Biochemist: The target is the cellobiose-specific IIA component of a PTS system from Bacillota: MEDNNQFSEENVKNTMNIILNAGDARDFISKALDDVANSNYDNAKENMKKANEKLVKAHRLQTKKIQEEAEGKPIQYSVLFTHAQDTLMTINTEYNLANHLIKIFEKRDCQCKGDLNEKK

The starting nanobody, numbered sequentially along its chain, is: QVQLVESGGGSVQAGGSLRLSCAASGVIDFIDIMGWFRQAPGKQREFVAAILVAYGSTYYADSVKGRFTITRDNAKNTMYLQMDSLKPEDTAVYYCNAIIEGARGRYIQYWGQGTQVTVSS

Predicted complex (target, then binder):
Amino acid sequence: MEDNNQFSEENVKNTMNIILNAGDARDFISKALDDVANSNYDNAKENMKKANEKLVKAHRLQTKKIQEEAEGKPIQYSVLFTHAQDTLMTINTEYNLANHLIKIFEKRDCQCKGDLNEKK
Amino acid sequence: QVQLVESGGGSVQAGGSLRLSCAASGVIDFIDIMGWFRQAPGKQREFVAAILVAYGSTYYADSVKGRFTITRDNAKNTMYLQMDSLKPEDTAVYYCNAIIEGARGRYIQYWGQGTQVTVSS
Repeated sequence: MEDNNQFSEENVKNTMNIILNAGDARDFISKALDDVANSNYDNAKENMKKANEKLVKAHRLQTKKIQEEAEGKPIQYSVLFTHAQDTLMTINTEYNLANHLIKIFEKRDCQCKGDLNEKK
Repeated sequence: QVQLVESGGGSVQAGGSLRLSCAASGVIDFIDIMGWFRQAPGKQREFVAAILVAYGSTYYADSVKGRFTITRDNAKNTMYLQMDSLKPEDTAVYYCNAIIEGARGRYIQYWGQGTQVTVSS
């Protein structure tokens, strides 16, 4: 009766969806950085908004699992869920870093234009 | 791009065995997860088995545990599903599934075309 790593079909599907939504977010982050390389900061910010939407979906799936554990429901620990969580947290870090890169390059572009306006 | 091709489906009597294969081909950087799903007529697609490729850990639906075994040949990018003690309720189209990390680091889900498994009483 007792099974090692018992998974409901729902748990496996939800775990796969964490990985997929996080991956979609990574794709939008990559597009945003391409936009930065072309000084298209409005497009970069729009792509980051889309990345955030995907990360929110992935985090909701992660939070549902954590809430079940906190409510004392049977815990189904698995390497698969750990892998999905590591994937999500890595991409969440990429999101935060990309936001910083957008701010840095936009400020440098603005200051460069401001310097030209101040000097002749 | 990536293609998943299933084989090994067919008809068998209850209590019999079948072995499904899924070969992944194309430009493949890293296969993250491979698995099997099935769909009986008029029903939703349901999970059967999965393998987390880097760690080799396996996961099974309760309805197939102890009867089905998922394995993988890393050298050939091929996954197998050994199905023993088959029951009429195992009758379905079986789909190979993979989540693969692509060149830009995104995760893409691929599906095979499906292979029919029919189990007669």

Structural biologist: All the structures and binding effects here are predictions from modelled interfaces, not measurements.

Biochemist: The first step is Y to W at position 55 in the nanobody's CDR2, where the tyrosine rests on the target's V79. Is that a gain or a loss for binding?

Structural biologist: Seemingly neither in the prediction, so the starting design stays. Tryptophan keeps V79 and reaches the target's H83, but the larger ring appears to offer no advantage.

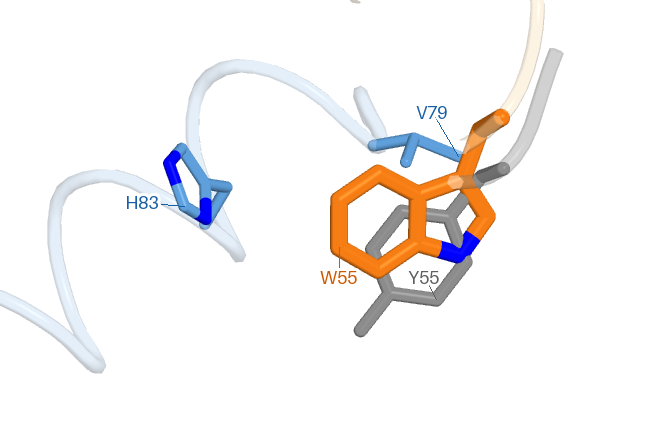
Y to W at position 55 beside V79 and H83, with the old side chain gray, the new one orange and target residues blue. Only one of the repeated predictions is pictured each time, with dashes for its possible hydrogen bonds; the text counts only contacts that most of the models share.

Biochemist: Next come R to Y at position 104 and Y to T at position 107, in CDR3. R104 forms a salt bridge with the target's D27, and Y107 lies against I19, G23 and T87. Could these boost binding?

Structural biologist: No, predicted binding drops sharply, and they are discarded. The nanobody has no reliable placement. Losing the charge pair, the ring's packing or both could be responsible.

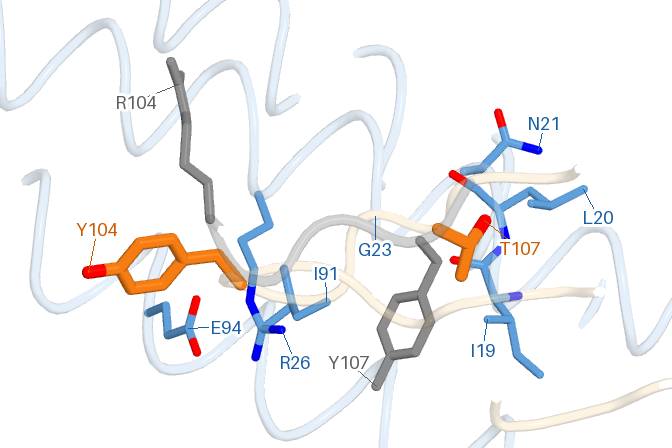
Y to T at position 107 and R to Y at position 104, overlaid on the earlier pose near target I19, G23 and R26.

Biochemist: Rate E to V at position 101, G to L at position 105 and R to T at position 106. E101 and R106 pair with the target's R26 and D27 respectively, and G105's backbone hydrogen-bonds to R26.

Structural biologist: Very harmful, the prediction says, so we drop them. The binding mode becomes uncertain. Two charged groups go, and leucine may crowd a spot that suits glycine.

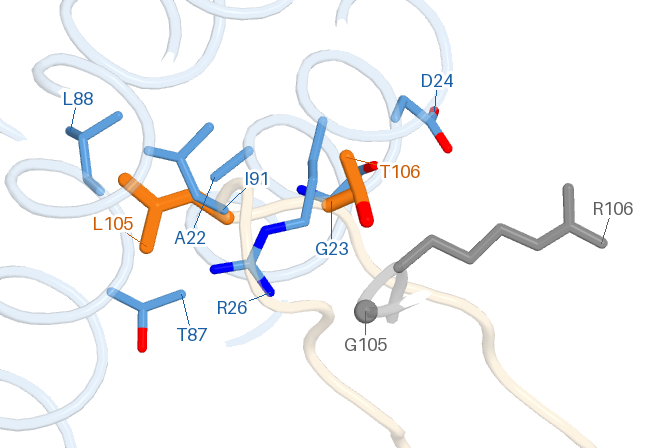
R to T at position 106 and G to L at position 105, overlaid on the earlier pose near target G23, D24 and R26.

Biochemist: Do L to V at position 52 and Y to N at position 107 improve or worsen binding? L52, in CDR2, touches the target's V79, L80 and H83, while Y107 covers I19, G23 and T87.

Structural biologist: They worsen predicted binding greatly and are rejected. No convincing complex emerges, perhaps because both shrink side chains that cover largely nonpolar surface.

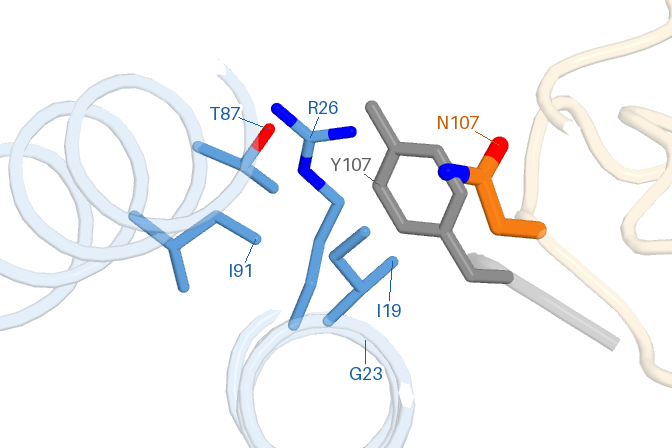
Y to N at position 107, overlaid on the earlier pose near target I19, G23 and T87.

Biochemist: Take S to D at position 57 and I to T at position 108, which graze the target's V79 and L20 respectively. Is this variant stronger or weaker than the best design so far?

Structural biologist: Stronger, as modelled, and both carry forward. D57 settles against V79, while T108 stays peripheral. Y107 picks up L20, though G105 loses its hydrogen bond. Closer packing may help, but I can't separate the mutations.

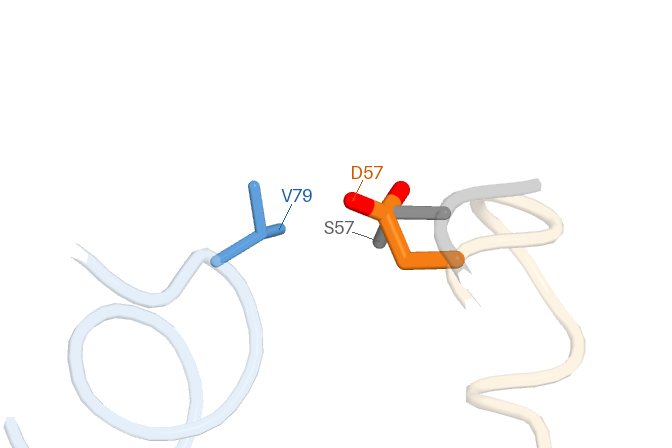
S to D at position 57 beside target V79.

Biochemist: Now I to T at position 28, D to S at position 57 and T to Y at position 108. I28, in CDR1, has no steady contact, D57 touches the target's V79, and T108 skims L20. Is it correct that this outperforms the best design so far?

Structural biologist: No, it is predicted to underperform and is set aside. Serine lets go of V79, and the other two gain nothing. That hints that D57 is useful.

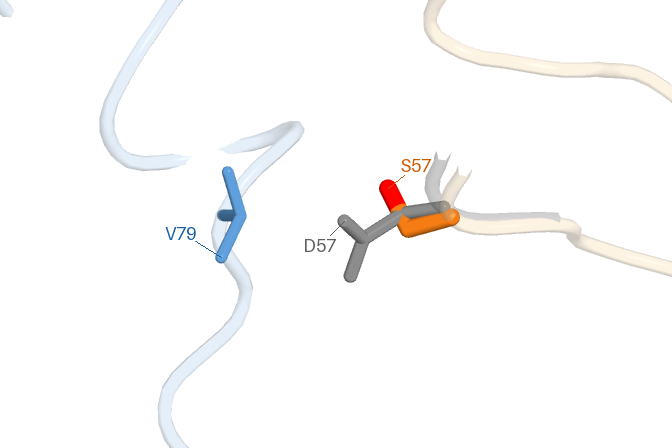
D to S at position 57 beside target V79.

Biochemist: E to L at position 101 replaces the glutamate paired with the target's R26. Gain or loss?

Structural biologist: A predicted wash, so E101 stays. Leucine only brushes R26, but G105 regains its backbone hydrogen bond there. The salt bridge seems dispensable.

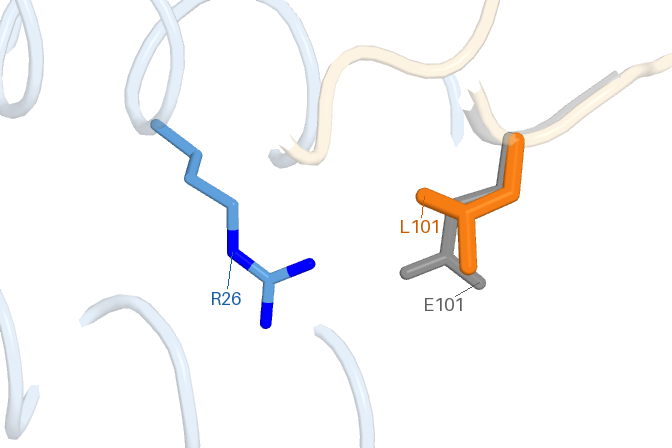
E to L at position 101 beside target R26.

Biochemist: Could G to Q at position 105 and R to Y at position 106 boost binding? G105 sits loosely by the target's G23 and R26, and R106 pairs with D27.

Structural biologist: No, expected binding falls steeply, and neither is kept. The docking becomes unreliable. Glutamine may hinder the loop's shape, and tyrosine cannot complement D27's negative charge.

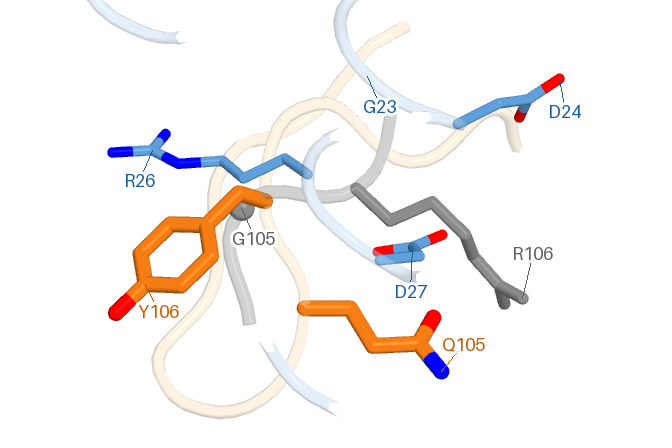
R to Y at position 106 and G to Q at position 105 near target G23, R26 and D27.

Biochemist: Rate N to Q at position 97, R to K at position 106 and Y to F at position 107. N97 has no steady contact, R106 pairs with the target's D27, and Y107 covers I19, L20, G23 and T87.

Structural biologist: Beneficial in the prediction, and all three carry forward. Q97 reaches the target's M16, K106 touches D27 without the salt bridge, and F107 keeps the ring's contacts. Shedding a hydroxyl may suit that nonpolar patch, though the credit could lie elsewhere.

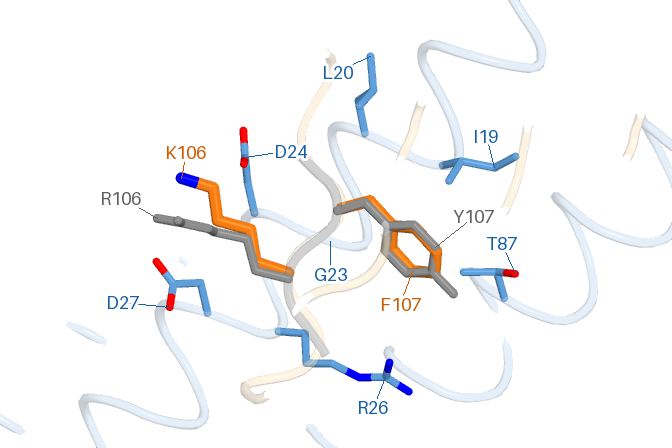
Y to F at position 107 and R to K at position 106 near target I19, L20, G23, D27 and T87.

Biochemist: Do D to A at position 57, Q to N at position 97 and F to Y at position 107 improve or worsen things? D57 touches the target's V79, Q97 touches M16, and F107 covers I19, L20, G23 and T87.

Structural biologist: They worsen computed binding, so we leave them. A57 and N97 lose their contacts, and Y107 loses L20. The nanobody's F37 picks up M16, apparently without compensating.

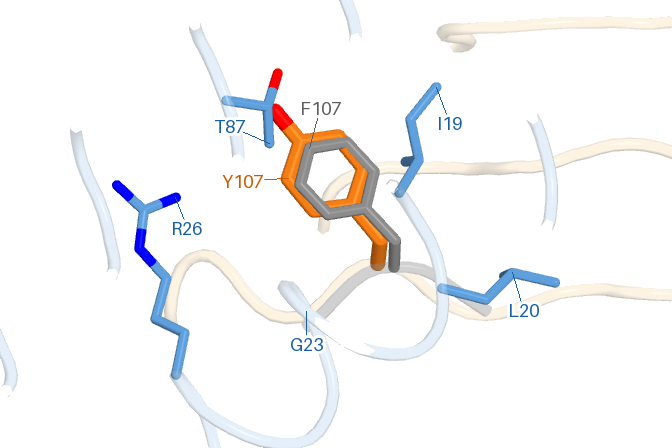
F to Y at position 107 near target I19, L20, G23 and T87.

Biochemist: D to P at position 32 changes a CDR1 residue that lies against the target's H83 and hydrogen-bonds to it. Stronger or weaker?

Structural biologist: Much weaker by prediction, so D32 stays. Proline hardly reaches H83. Its side chain cannot hydrogen-bond, and it may also distort the loop.

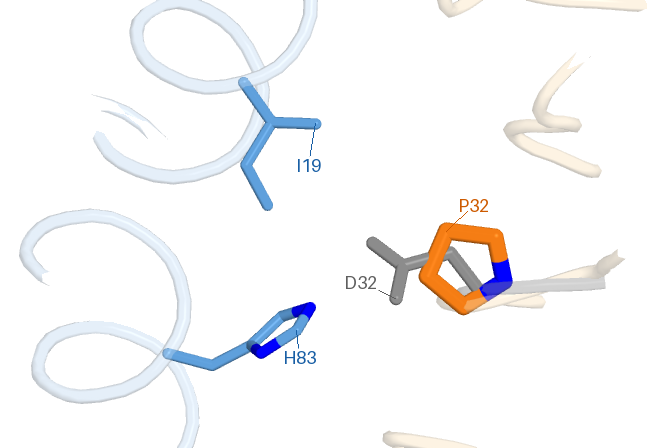
D to P at position 32 near target I19 and H83.

Biochemist: Then Y to D at position 59, in CDR2. The tyrosine contacts the target's S78 and L80 and hydrogen-bonds to L80's backbone. Does this outperform the best design so far?

Structural biologist: Yes, it is predicted to, and it carries forward. Aspartate touches F7, S78 and V79, and hydrogen-bonds to S78 and the backbones of V79 and L80. A compact carboxylate plausibly suits exposed backbone amides where a loop enters a helix. The nanobody's E46 also no longer sits near the target's like-charged E9.

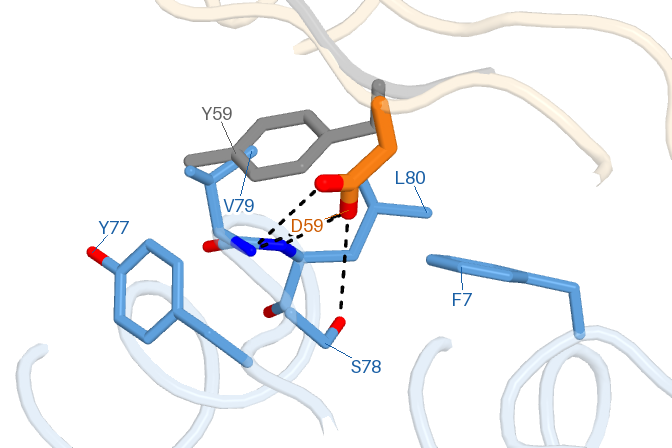
Y to D at position 59 near target F7, S78, V79 and L80, with the old binder overlaid on the new pose.

Biochemist: Consider D to L at position 32, I to M at position 99 and G to W at position 105. D32 hydrogen-bonds to the target's H83, I99 in CDR3 rests on M16, and G105's backbone bonds to R26. Gain or loss?

Structural biologist: A large predicted loss, and they are dropped. No dependable arrangement is found. Leucine cannot replace D32's hydrogen bond and tryptophan may crowd CDR3, but the causes are entangled.

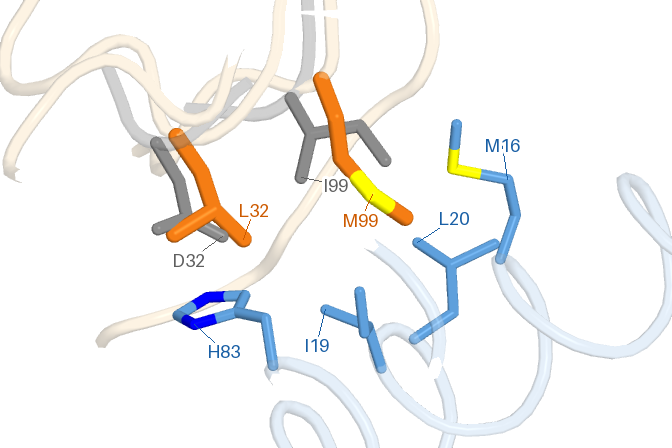
D to L at position 32 and I to M at position 99 near target M16, I19 and H83.

Biochemist: Could I to E at position 99 alone boost binding? The isoleucine sits against the target's M16.

Structural biologist: No, modelled binding falls sharply, so I99 stays. The nanobody again lacks a trustworthy position, probably because a charge is costly to bury against this hydrophobic surface.

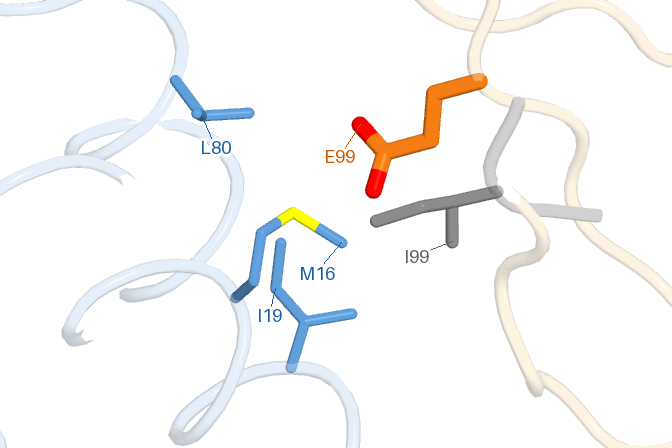
I to E at position 99 near target M16, I19 and L80.

Biochemist: Rate K to Y at position 106 and Q to Y at position 109. K106 touches the target's G23 and D27, and Q109 touches L20.

Structural biologist: Very harmful, as computed, and neither is kept. Y106 retains only D27, while Y109 adds M16. Losing positive charge near D27 or adding bulk may outweigh that extra contact.

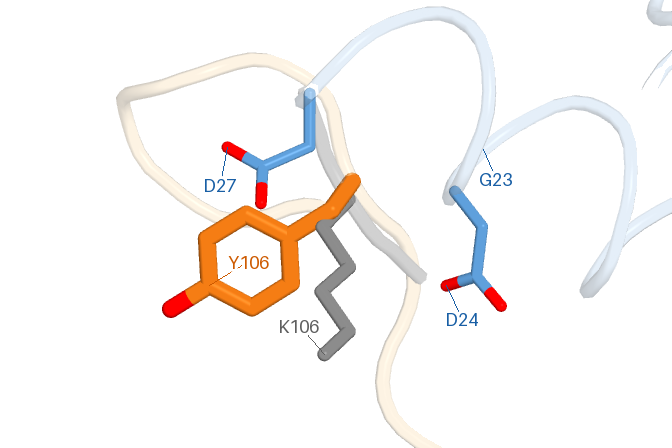
K to Y at position 106 near target G23, D24 and D27.

Biochemist: Does L to R at position 52, where leucine meets the target's V79 and H83, improve or worsen binding?

Structural biologist: It greatly worsens the predicted binding, so L52 remains. Arginine touches the same residues, and D59 loses the target's F7. The contacts explain little, though a long, charged side chain may suit this spot poorly.

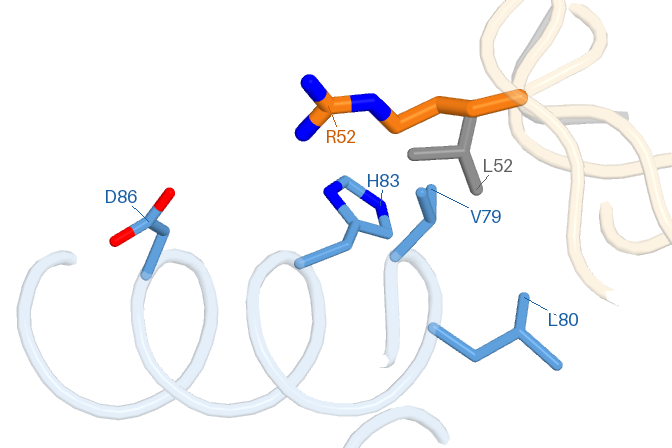
L to R at position 52 near target V79, L80, H83 and D86.

Biochemist: What about D to N at position 32 and D to V at position 59? D32 bonds to the target's H83, and D59 to S78 and the V79 and L80 backbones. Stronger or weaker?

Structural biologist: Far weaker in the prediction, and both are rejected. N32 keeps the hydrogen bond but packs less. V59 touches F7, Q76, V79 and L80 without hydrogen bonds, and the nanobody's I33, A50 and D57 lose contacts. I suspect the missing bonds, though N32 may contribute.

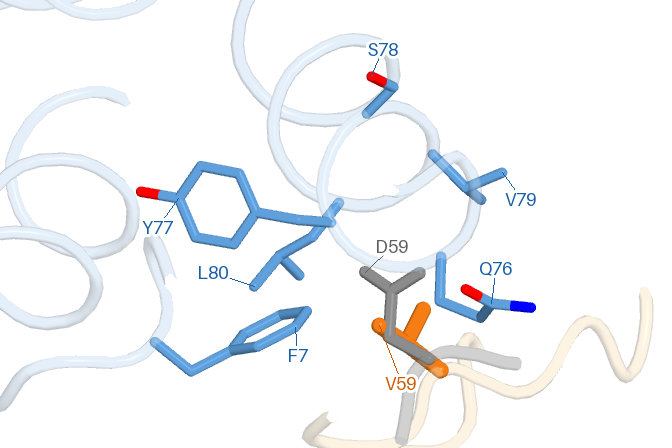
D to V at position 59 near target F7, Q76, S78, V79 and L80.

Biochemist: Take I to L at position 99 and Q to W at position 109, which touch the target's M16 and L20 respectively. Does this outperform the best design so far?

Structural biologist: No, it is predicted to do far worse and is discarded. L99 trades M16 for I19, W109 spans M16 and L20, and K106 loses G23. Shape may matter here as well as hydrophobicity.

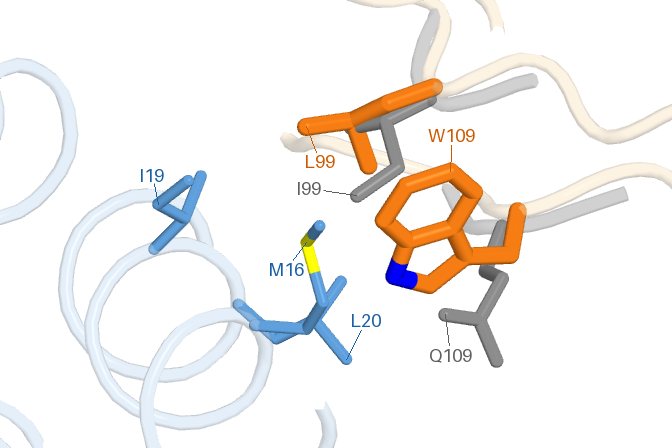
Q to W at position 109 and I to L at position 99 near target M16, I19 and L20.

Biochemist: Which design is best overall?

Structural biologist: The one with D57, D59, Q97, K106, F107 and T108, predicted to bind far better than the start, with a confidently modelled interface: QVQLVESGGGSVQAGGSLRLSCAASGVIDFIDIMGWFRQAPGKQREFVAAILVAYGDTDYADSVKGRFTITRDNAKNTMYLQMDSLKPEDTAVYYCQAIIEGARGKFTQYWGQGTQVTVSS

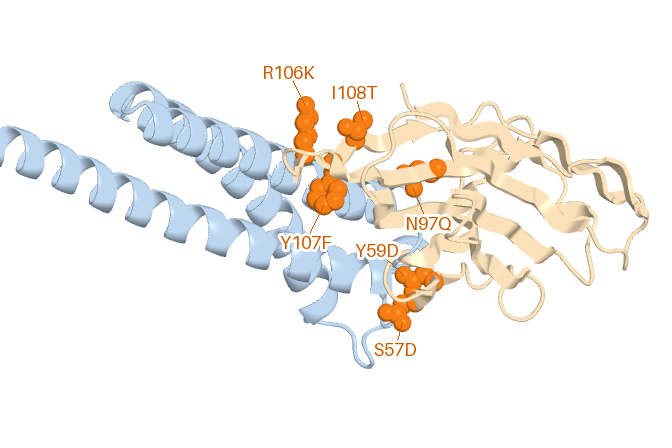
The final complex, with the target pale blue, the binder pale orange and side chains that differ from the start as orange spheres.

Biochemist: So what does this target want from a binder?

Structural biologist: The predictions favor nonpolar packing framed by well-placed polar groups. The nanobody's I99 and F107 cover the target's M16, I19, L20 and G23. I33 and L52 meet the stretch from V79 to H83, and framework residues F37 and F47 rest on V12. Aspartate suits position 32 for H83, position 59 for the backbone around V79, and possibly position 57. Positive residues at 104 and 106 face D27, while positions 55 and 101 tolerated the changes tried.

The predictions argue against glutamate at 99, arginine at 52 and proline at 32. From combined mutations alone, they also discourage replacing G105, shrinking the ring at 107, or putting large aromatics at 106 and 109.